Side-chain swaps in a minibinder against an archaeal SAD domain protein

Our target is an archaeal threonyl/alanyl tRNA synthetase SAD domain-containing protein, or possibly one domain of it: MKPNEGRLQTGEHILAKILENKIINCKVRIAKFFSDYGEVEFLTTYDLRKIPLEDLNFEINKIVKSNLNVNIQIFNKMEIKDFEKLRVNKELEKIRIVSIGDFDSRPCGDPHINKTLEIGNFYVEKIKRVGNNRYRITFRVE

Our starting design is a minibinder of 73 residues: QPTADQVLTMMGILKINYQKALAAAEAAGDTARVKAVEDFYENMQDRLFLLLRAADGDETEDHRRERRRFEQQ

Predicted starting complex, target first:
């Protein structure tokens, strides 16, 4: 398990939710978490480079400082409304859902922290276009 | 060298196998096996991620050095 992975994972969920709320048809392609930073790629027709980093970081840190509870619940797939729409392995009988207060809920099998304030200083460092409709966001914790 | 789509498919298969192995180890209460499964998944995920960056043509020098280290194992 990598250092700070819980901080980075939970921060990435917040980042992804913010972008998904602002941009129709914005979805995560792949995320990778290192010791003190991570990379997430989004597929979208919107030019993510037009988003000022300071505005994006302000929105992220507003959620961090709200100190929302991060809940992990395991559901049988039959308990989940709209299960077929989830981005999960459909062969699993039990689905782990990570919820950040009322802000976000999504399937995730990876480590998280318990409260958003525990993320600490999380920030987006850069946004780079890495292909057609494909953008990479580098984010870091200190 | 595999294509990016082929690597993404392999990453999906790795995740499926990981989820099944982890669930079985947890159901057995086998904490040593949980750790072994987690360590194996982390190592293999790192290897596949480096292949993805190479396939995307978006490899950094650090990524290339690390990929070559795995290839020697």
């Amino acid at each position: 398990m990598k250092p700070n992975e819980g901080r980075l994972q939970t921060g990435e969920h917040i980042l992804a939710k913010i972008l998904e709320n602002k941009i129709i048809n914005c979805k995560v392609r792949i995320a990778k978490f290192f010791s003190d930073y991570g990379e997430v790629e989004f597929l979208t027709t919107y030019d993510l480079r037009k988003i000022p980093l300071e505005d994006l970081n302000f929105e992220i840190n507003k959620i961090v400082k709200s100190n929302l509870n991060v809940n992990i619940q395991i559901f049988n797939k039959m308990e989940i409304k709209d299960f077929e729409k989830l981005r999960v392995n459909k062969e699993l009988e039990k689905i782990r859902i990570v919820s950040i207060g009322d802000f976000d809920s999504r399937p995730c099998g990876d480590p998280h922290i318990n409260k958003t304030l525990e993320i600490g200083n999380f920030y987006v460092e850069k946004i780079k276009r890495v292909g057609n409709n494909r953008y990479r966001i580098t984010f870091r914790v200190e | 060298q595999p294509t990016a789509d082929q690597v993404l498919t392999m990453m999906g298969i790795l995740k499926i196998n990981y989820q099944k192995a982890l669930a079985a180890a947890e159901a057995a209460g086998d904490t040593a096996r949980v750790k072994a499964v987690e360590d194996f998944y982390e190592n293999m995920q790192d290897r596949l991620f480096l292949l993805l960056r190479a396939a995307d043509g978006d490899e950094t020098e650090d990524h290339r050095r690390e990929r070559r280290r795995f290839e020697q194992q």

The site centres on target strands that carry the basic R29, K32, R134 and R136, the acidic E39 and E41, and the nonpolar I30. Target loops add M1, K2, F34, N89, G109 and D110, and a helix adds E5. The binder meets this surface with two helices and a loop.

Nothing here is measured in a lab: structures are predicted, and effects are judged from the computed interface. Each step changes the best design so far, called the reference, and is compared with it.

We begin with D56W, in the binder's second helix. D56 forms salt bridges with target R29 and R134, while lying near the like-charged E41. Predicted affinity decreases sharply, and the variant cannot be placed reliably. Tryptophan probably fits poorly because it brings bulk and no charge to pair with the arginines. D56 stays.

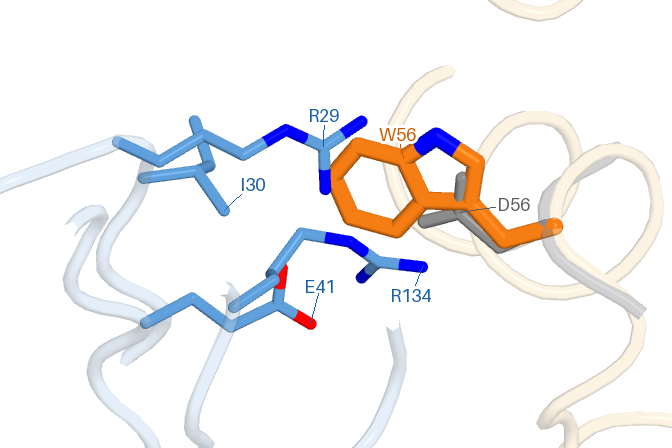
D56W laid onto the earlier pose near target R29, E41 and R134, with the old side chain gray, the new one orange and target residues blue. These views use one predicted model apiece and draw its polar contacts as dashes; only those that persist from model to model count as bonds in the text.

On the same helix, E42D shortens a side chain that hydrogen-bonds to the backbone of target M1 and pairs with target K2. The swap is predicted to be harmless. Aspartate keeps the hydrogen bond but loses the salt bridge, which therefore seems dispensable. With no gain, the reference stands.

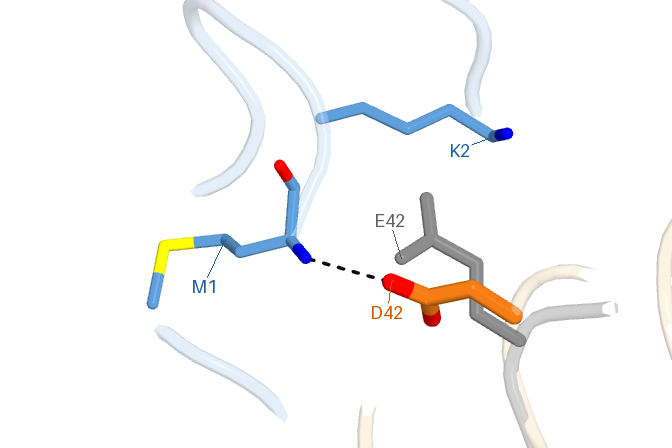
E42D beside target M1 and K2.

In the first helix, L8D replaces a leucine that just grazes target R29. Predicted affinity decreases, and no dependable pose emerges. An acid near arginine might look attractive, but aspartate is a poor helix former and costly to shield from water, either of which could explain the loss.

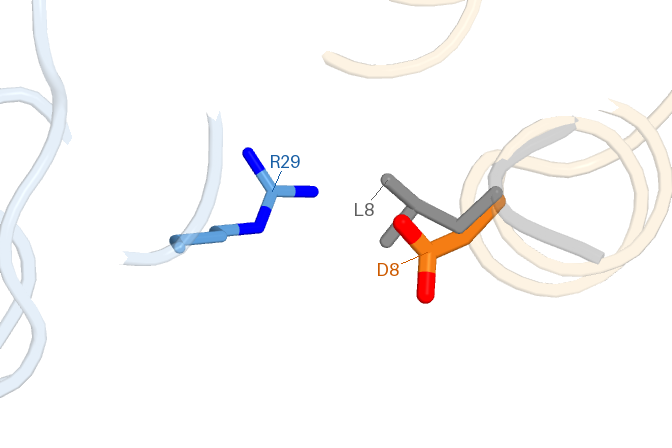
L8D laid onto the earlier pose, beside target R29.

The next step combines Q19F and R53E. Binder Q19 rests against target L92. Binder R53, in the second helix, bridges to target E39 and E41, leans on R136 and sits near R29. The pair is predicted to be very harmful, leaving the binding geometry uncertain. Repulsion between glutamates is plausible, though we cannot separate the two swaps.

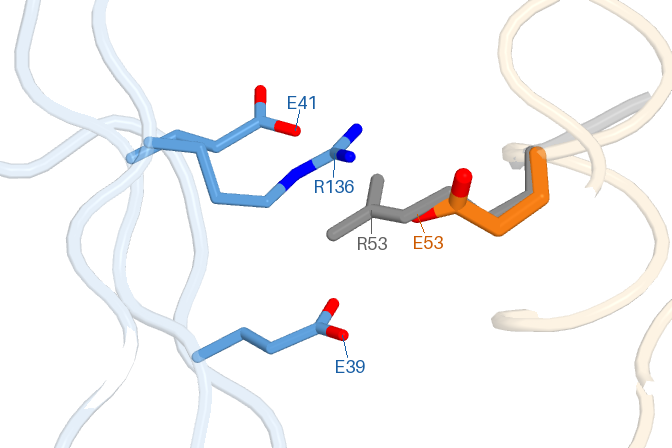
R53E laid onto the earlier pose, among target E39, E41 and R136.

R53T changes that arginine alone, offering the target's glutamates a small, neutral side chain. This is predicted to be harmful. There is no trustworthy pose to inspect, but threonine presumably lacks the reach and charge that the salt bridges require.

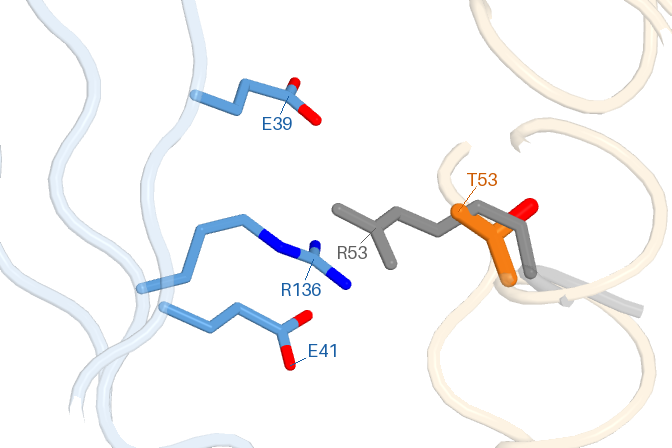
R53T with target E39, E41 and R136.

Back at the leucine that brushes target R29, we try L8M. Predicted affinity holds steady. Methionine settles against R29, while elsewhere binder K15 loses its salt bridge to target D110, binder I16 leaves target N89, and binder D58 no longer sits close to target E41. Gains and losses may cancel, and we keep leucine.

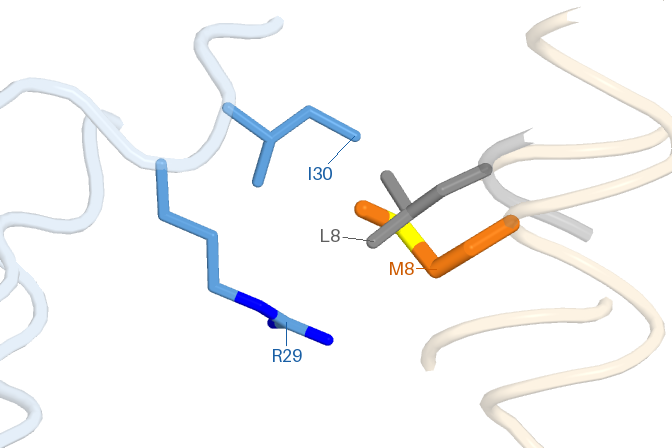
L8M beside target R29 and I30.

K15A trims away the first-helix lysine that pairs with target D110. Predicted affinity decreases, and the binder's placement becomes unclear. Losing the charge pair is a tempting explanation, but it also vanishes with L8M at no net cost, so that contact may be only part of the story.

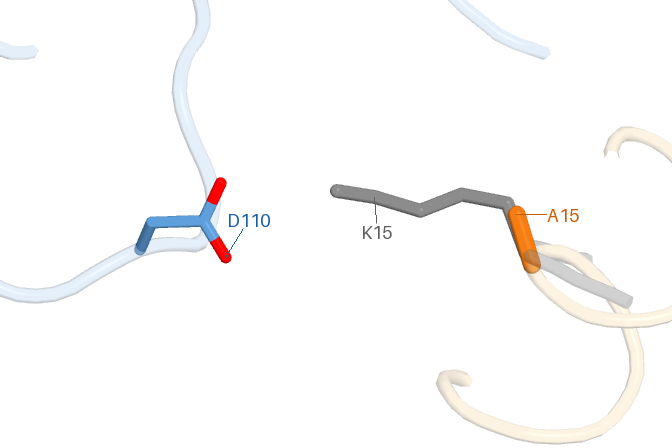
K15A opposite target D110.

In the second helix, Q45E puts a charge on a residue that only skims target K32. The swap is predicted to be harmless. Glutamate forms a salt bridge with K32, perhaps repaying no more than the cost of drawing the charges out of water. The reference keeps glutamine.

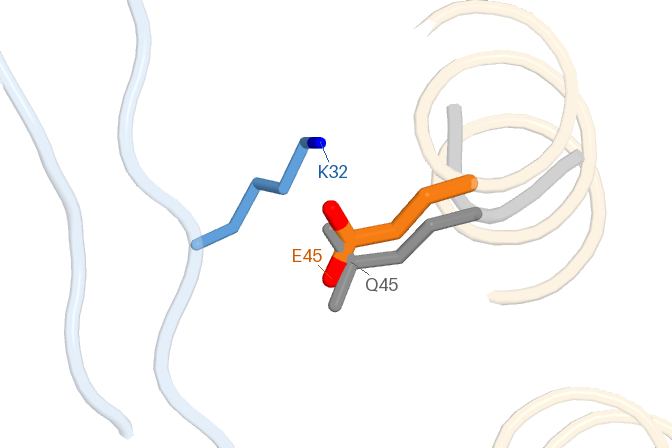
Q45E next to target K32.

R53N offers a short amide in place of the arginine that bridges to target E39 and E41. Predicted affinity decreases steeply, with no reliable pose. Asparagine can donate hydrogen bonds, but like threonine it is short and uncharged, and it may also weaken the helix.

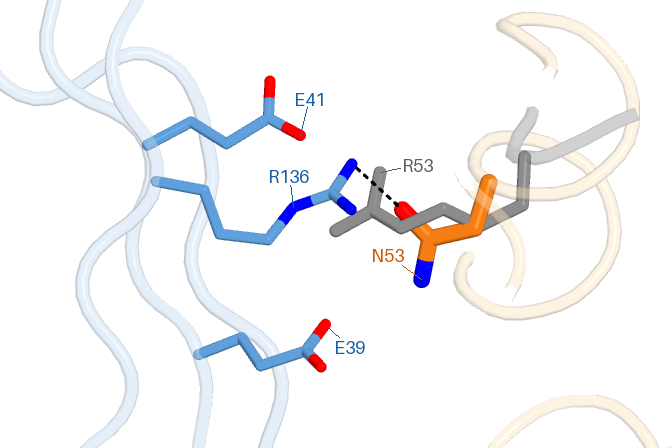
R53N facing target E39, E41 and R136.

R53P puts proline at the same salt-bridging position. It is predicted to be very harmful, and the complex is again poorly defined. Besides removing the charge, proline lacks a backbone amide hydrogen and probably distorts the helix.

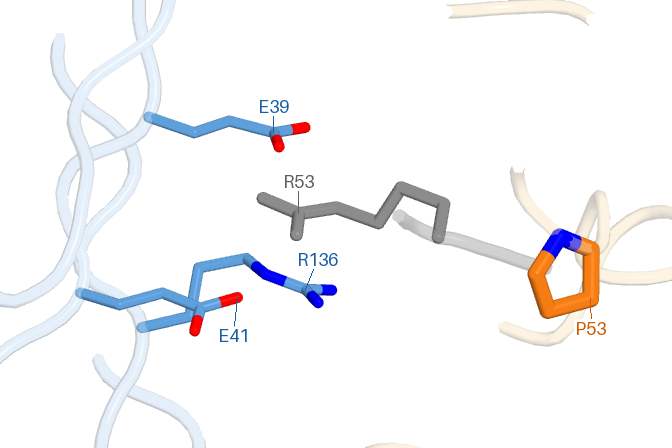
R53P laid onto the earlier pose, near target E39, E41 and R136.

I16A shrinks a first-helix residue that lies against target N89. Predicted affinity is about the same. Alanine hardly reaches N89, suggesting that isoleucine's nonpolar bulk contributes little beside this polar loop residue. Our reference is still the starting design.

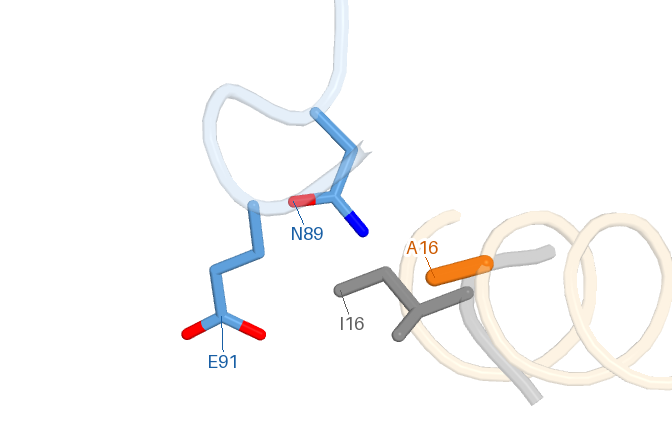
I16A near target N89 and E91.

F49Y adds a hydroxyl to a second-helix ring that nestles against target K32 and F34. The swap is predicted to be helpful. Tyrosine preserves that packing and hydrogen-bonds to target E39, although binder R53 gives up its bridge to E39 and its packing against target R136. The new bond seems to outweigh those losses, and Y49 enters the reference.

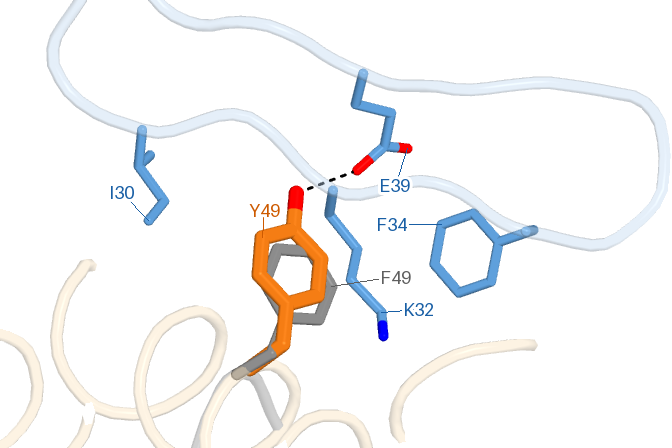
F49Y among target I30, K32, F34 and E39.

Now Q45K and Y49A come together. In this reference, binder Q45 hydrogen-bonds to target K32, while Y49 engages target K32, F34 and E39. Predicted affinity decreases greatly, and no convincing arrangement remains. Removing the ring could leave a gap in the interface, but this step cannot assign the loss to either swap.

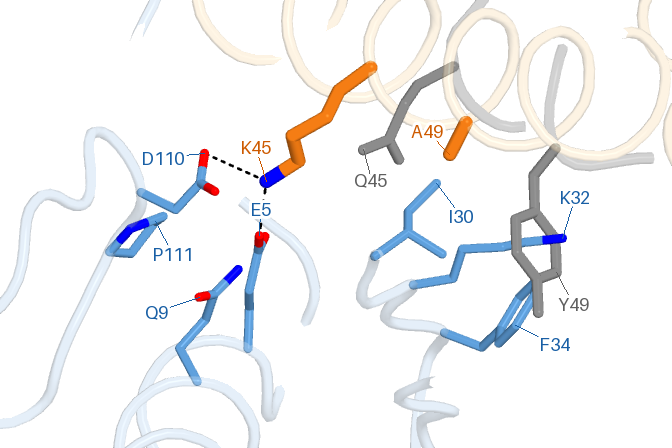
Y49A and Q45K, with target residues including E5, K32 and F34.

K15N revisits the lysine paired with target D110. The change is predicted to be very harmful, and the pose is unresolved. Taken with the alanine result, this suggests that a long, positive side chain suits the position. Asparagine's low helix propensity may add to the cost.

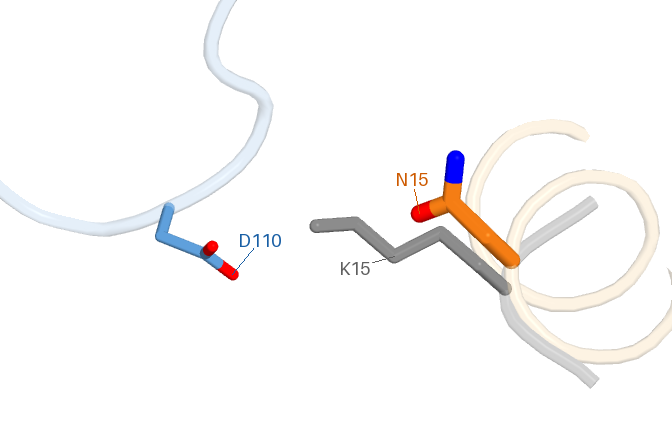
K15N opposite target D110.

Y49W with D58Y enlarges two residues at once. Binder Y49 sits against target K32 and F34 and bonds to E39. Binder D58, in the loop, pairs with target R134 and R136, close to E41. We see a large decrease in predicted affinity and no secure placement. Crowding, lost polar contacts or both could be responsible.

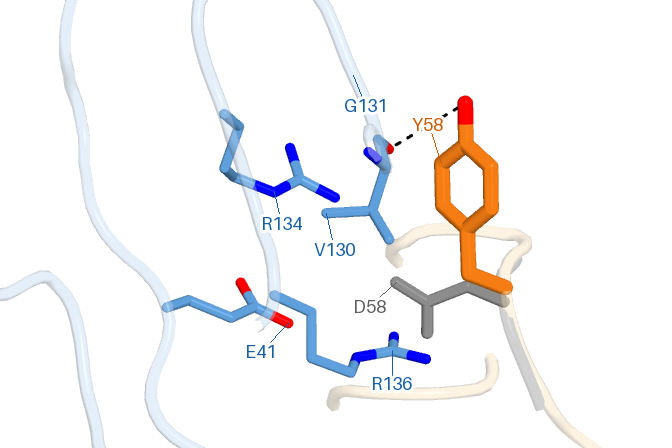
D58Y near target E41, V130, R134 and R136.

L8G is then paired with R53E. Here binder L8 rests on target I30, and R53 bridges to target E41 amid the target's arginines. Together they are predicted to be very harmful, without a dependable pose. Glycine may loosen packing and the helix, and the reversed charge may repel E41, but their shares are unknown.

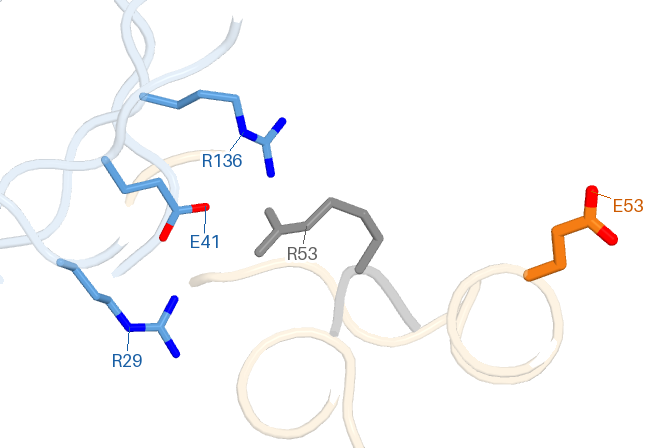
R53E laid onto the earlier pose, beside target R29, E41 and R136.

I16E puts an acid in place of the isoleucine lying against target N89. Predicted affinity increases substantially. Glutamate still packs against N89 and now hydrogen-bonds to it. Since alanine makes little difference here, the gain probably comes from supplying a polar partner rather than from removing isoleucine. E16 joins Y49 in the reference.

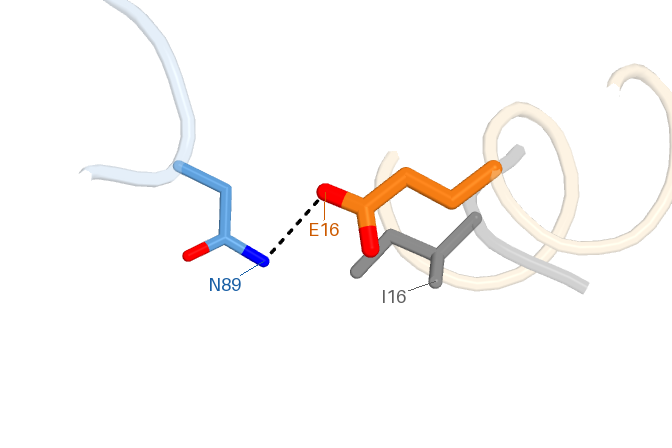
I16E beside target N89.

M44E and Q45K change neighbours in the second helix. Binder M44 has no lasting contact with the target, and Q45 now only brushes target K32. The combination is predicted to be helpful. K45 forms a salt bridge with target E5, while E44 finds no steady target partner. Elsewhere, binder Q19 gains a hydrogen bond to the backbone of target G109, and binder Y41 to target D110. These contacts may explain the gain, though neither swap is tested alone. Both are carried forward.

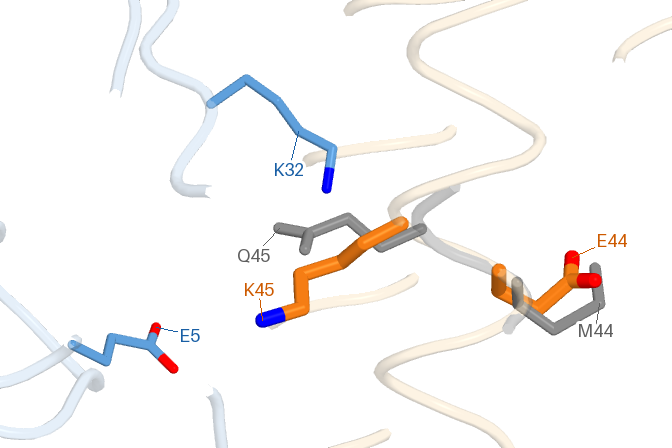
Q45K and M44E, with target E5 and K32.

The best design overall carries I16E, M44E, Q45K and F49Y, with a confidently modelled interface and predicted affinity far above that of the start: QPTADQVLTMMGILKENYQKALAAAEAAGDTARVKAVEDFYENEKDRLYLLLRAADGDETEDHRRERRRFEQQ

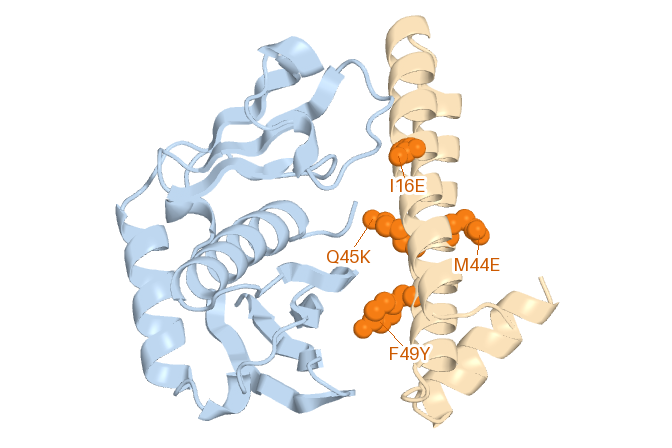
The final complex, with the target pale blue, the binder pale orange and side chains that differ from the start as orange spheres.

So what does this target want? The predictions favor a small nonpolar patch surrounded by well-matched polar groups. Binder L8, M11 and L52 cover target I30, and methionine is tolerated at 8. At 49 they favor tyrosine, whose ring meets target K32 and F34 while its hydroxyl reaches E39. At 16 they favor glutamate as a partner for target N89.

Around these, binder acids face target bases: E42 and D46 meet K2, D46 also meets K32, D56 meets R29 and R134, and D58 meets R136. In return, binder R53 faces the target's strand glutamates, and K45, introduced alongside E44, reaches target E5. Lysine is also favored at 15, although the final contacts do not show why.

The predictions argue against short or helix-breaking replacements for R53, small neutral residues at 15, aspartate at 8 and tryptophan at 56. They also counsel judging the interface as a whole, since an added salt bridge, as with Q45E, need not increase predicted affinity.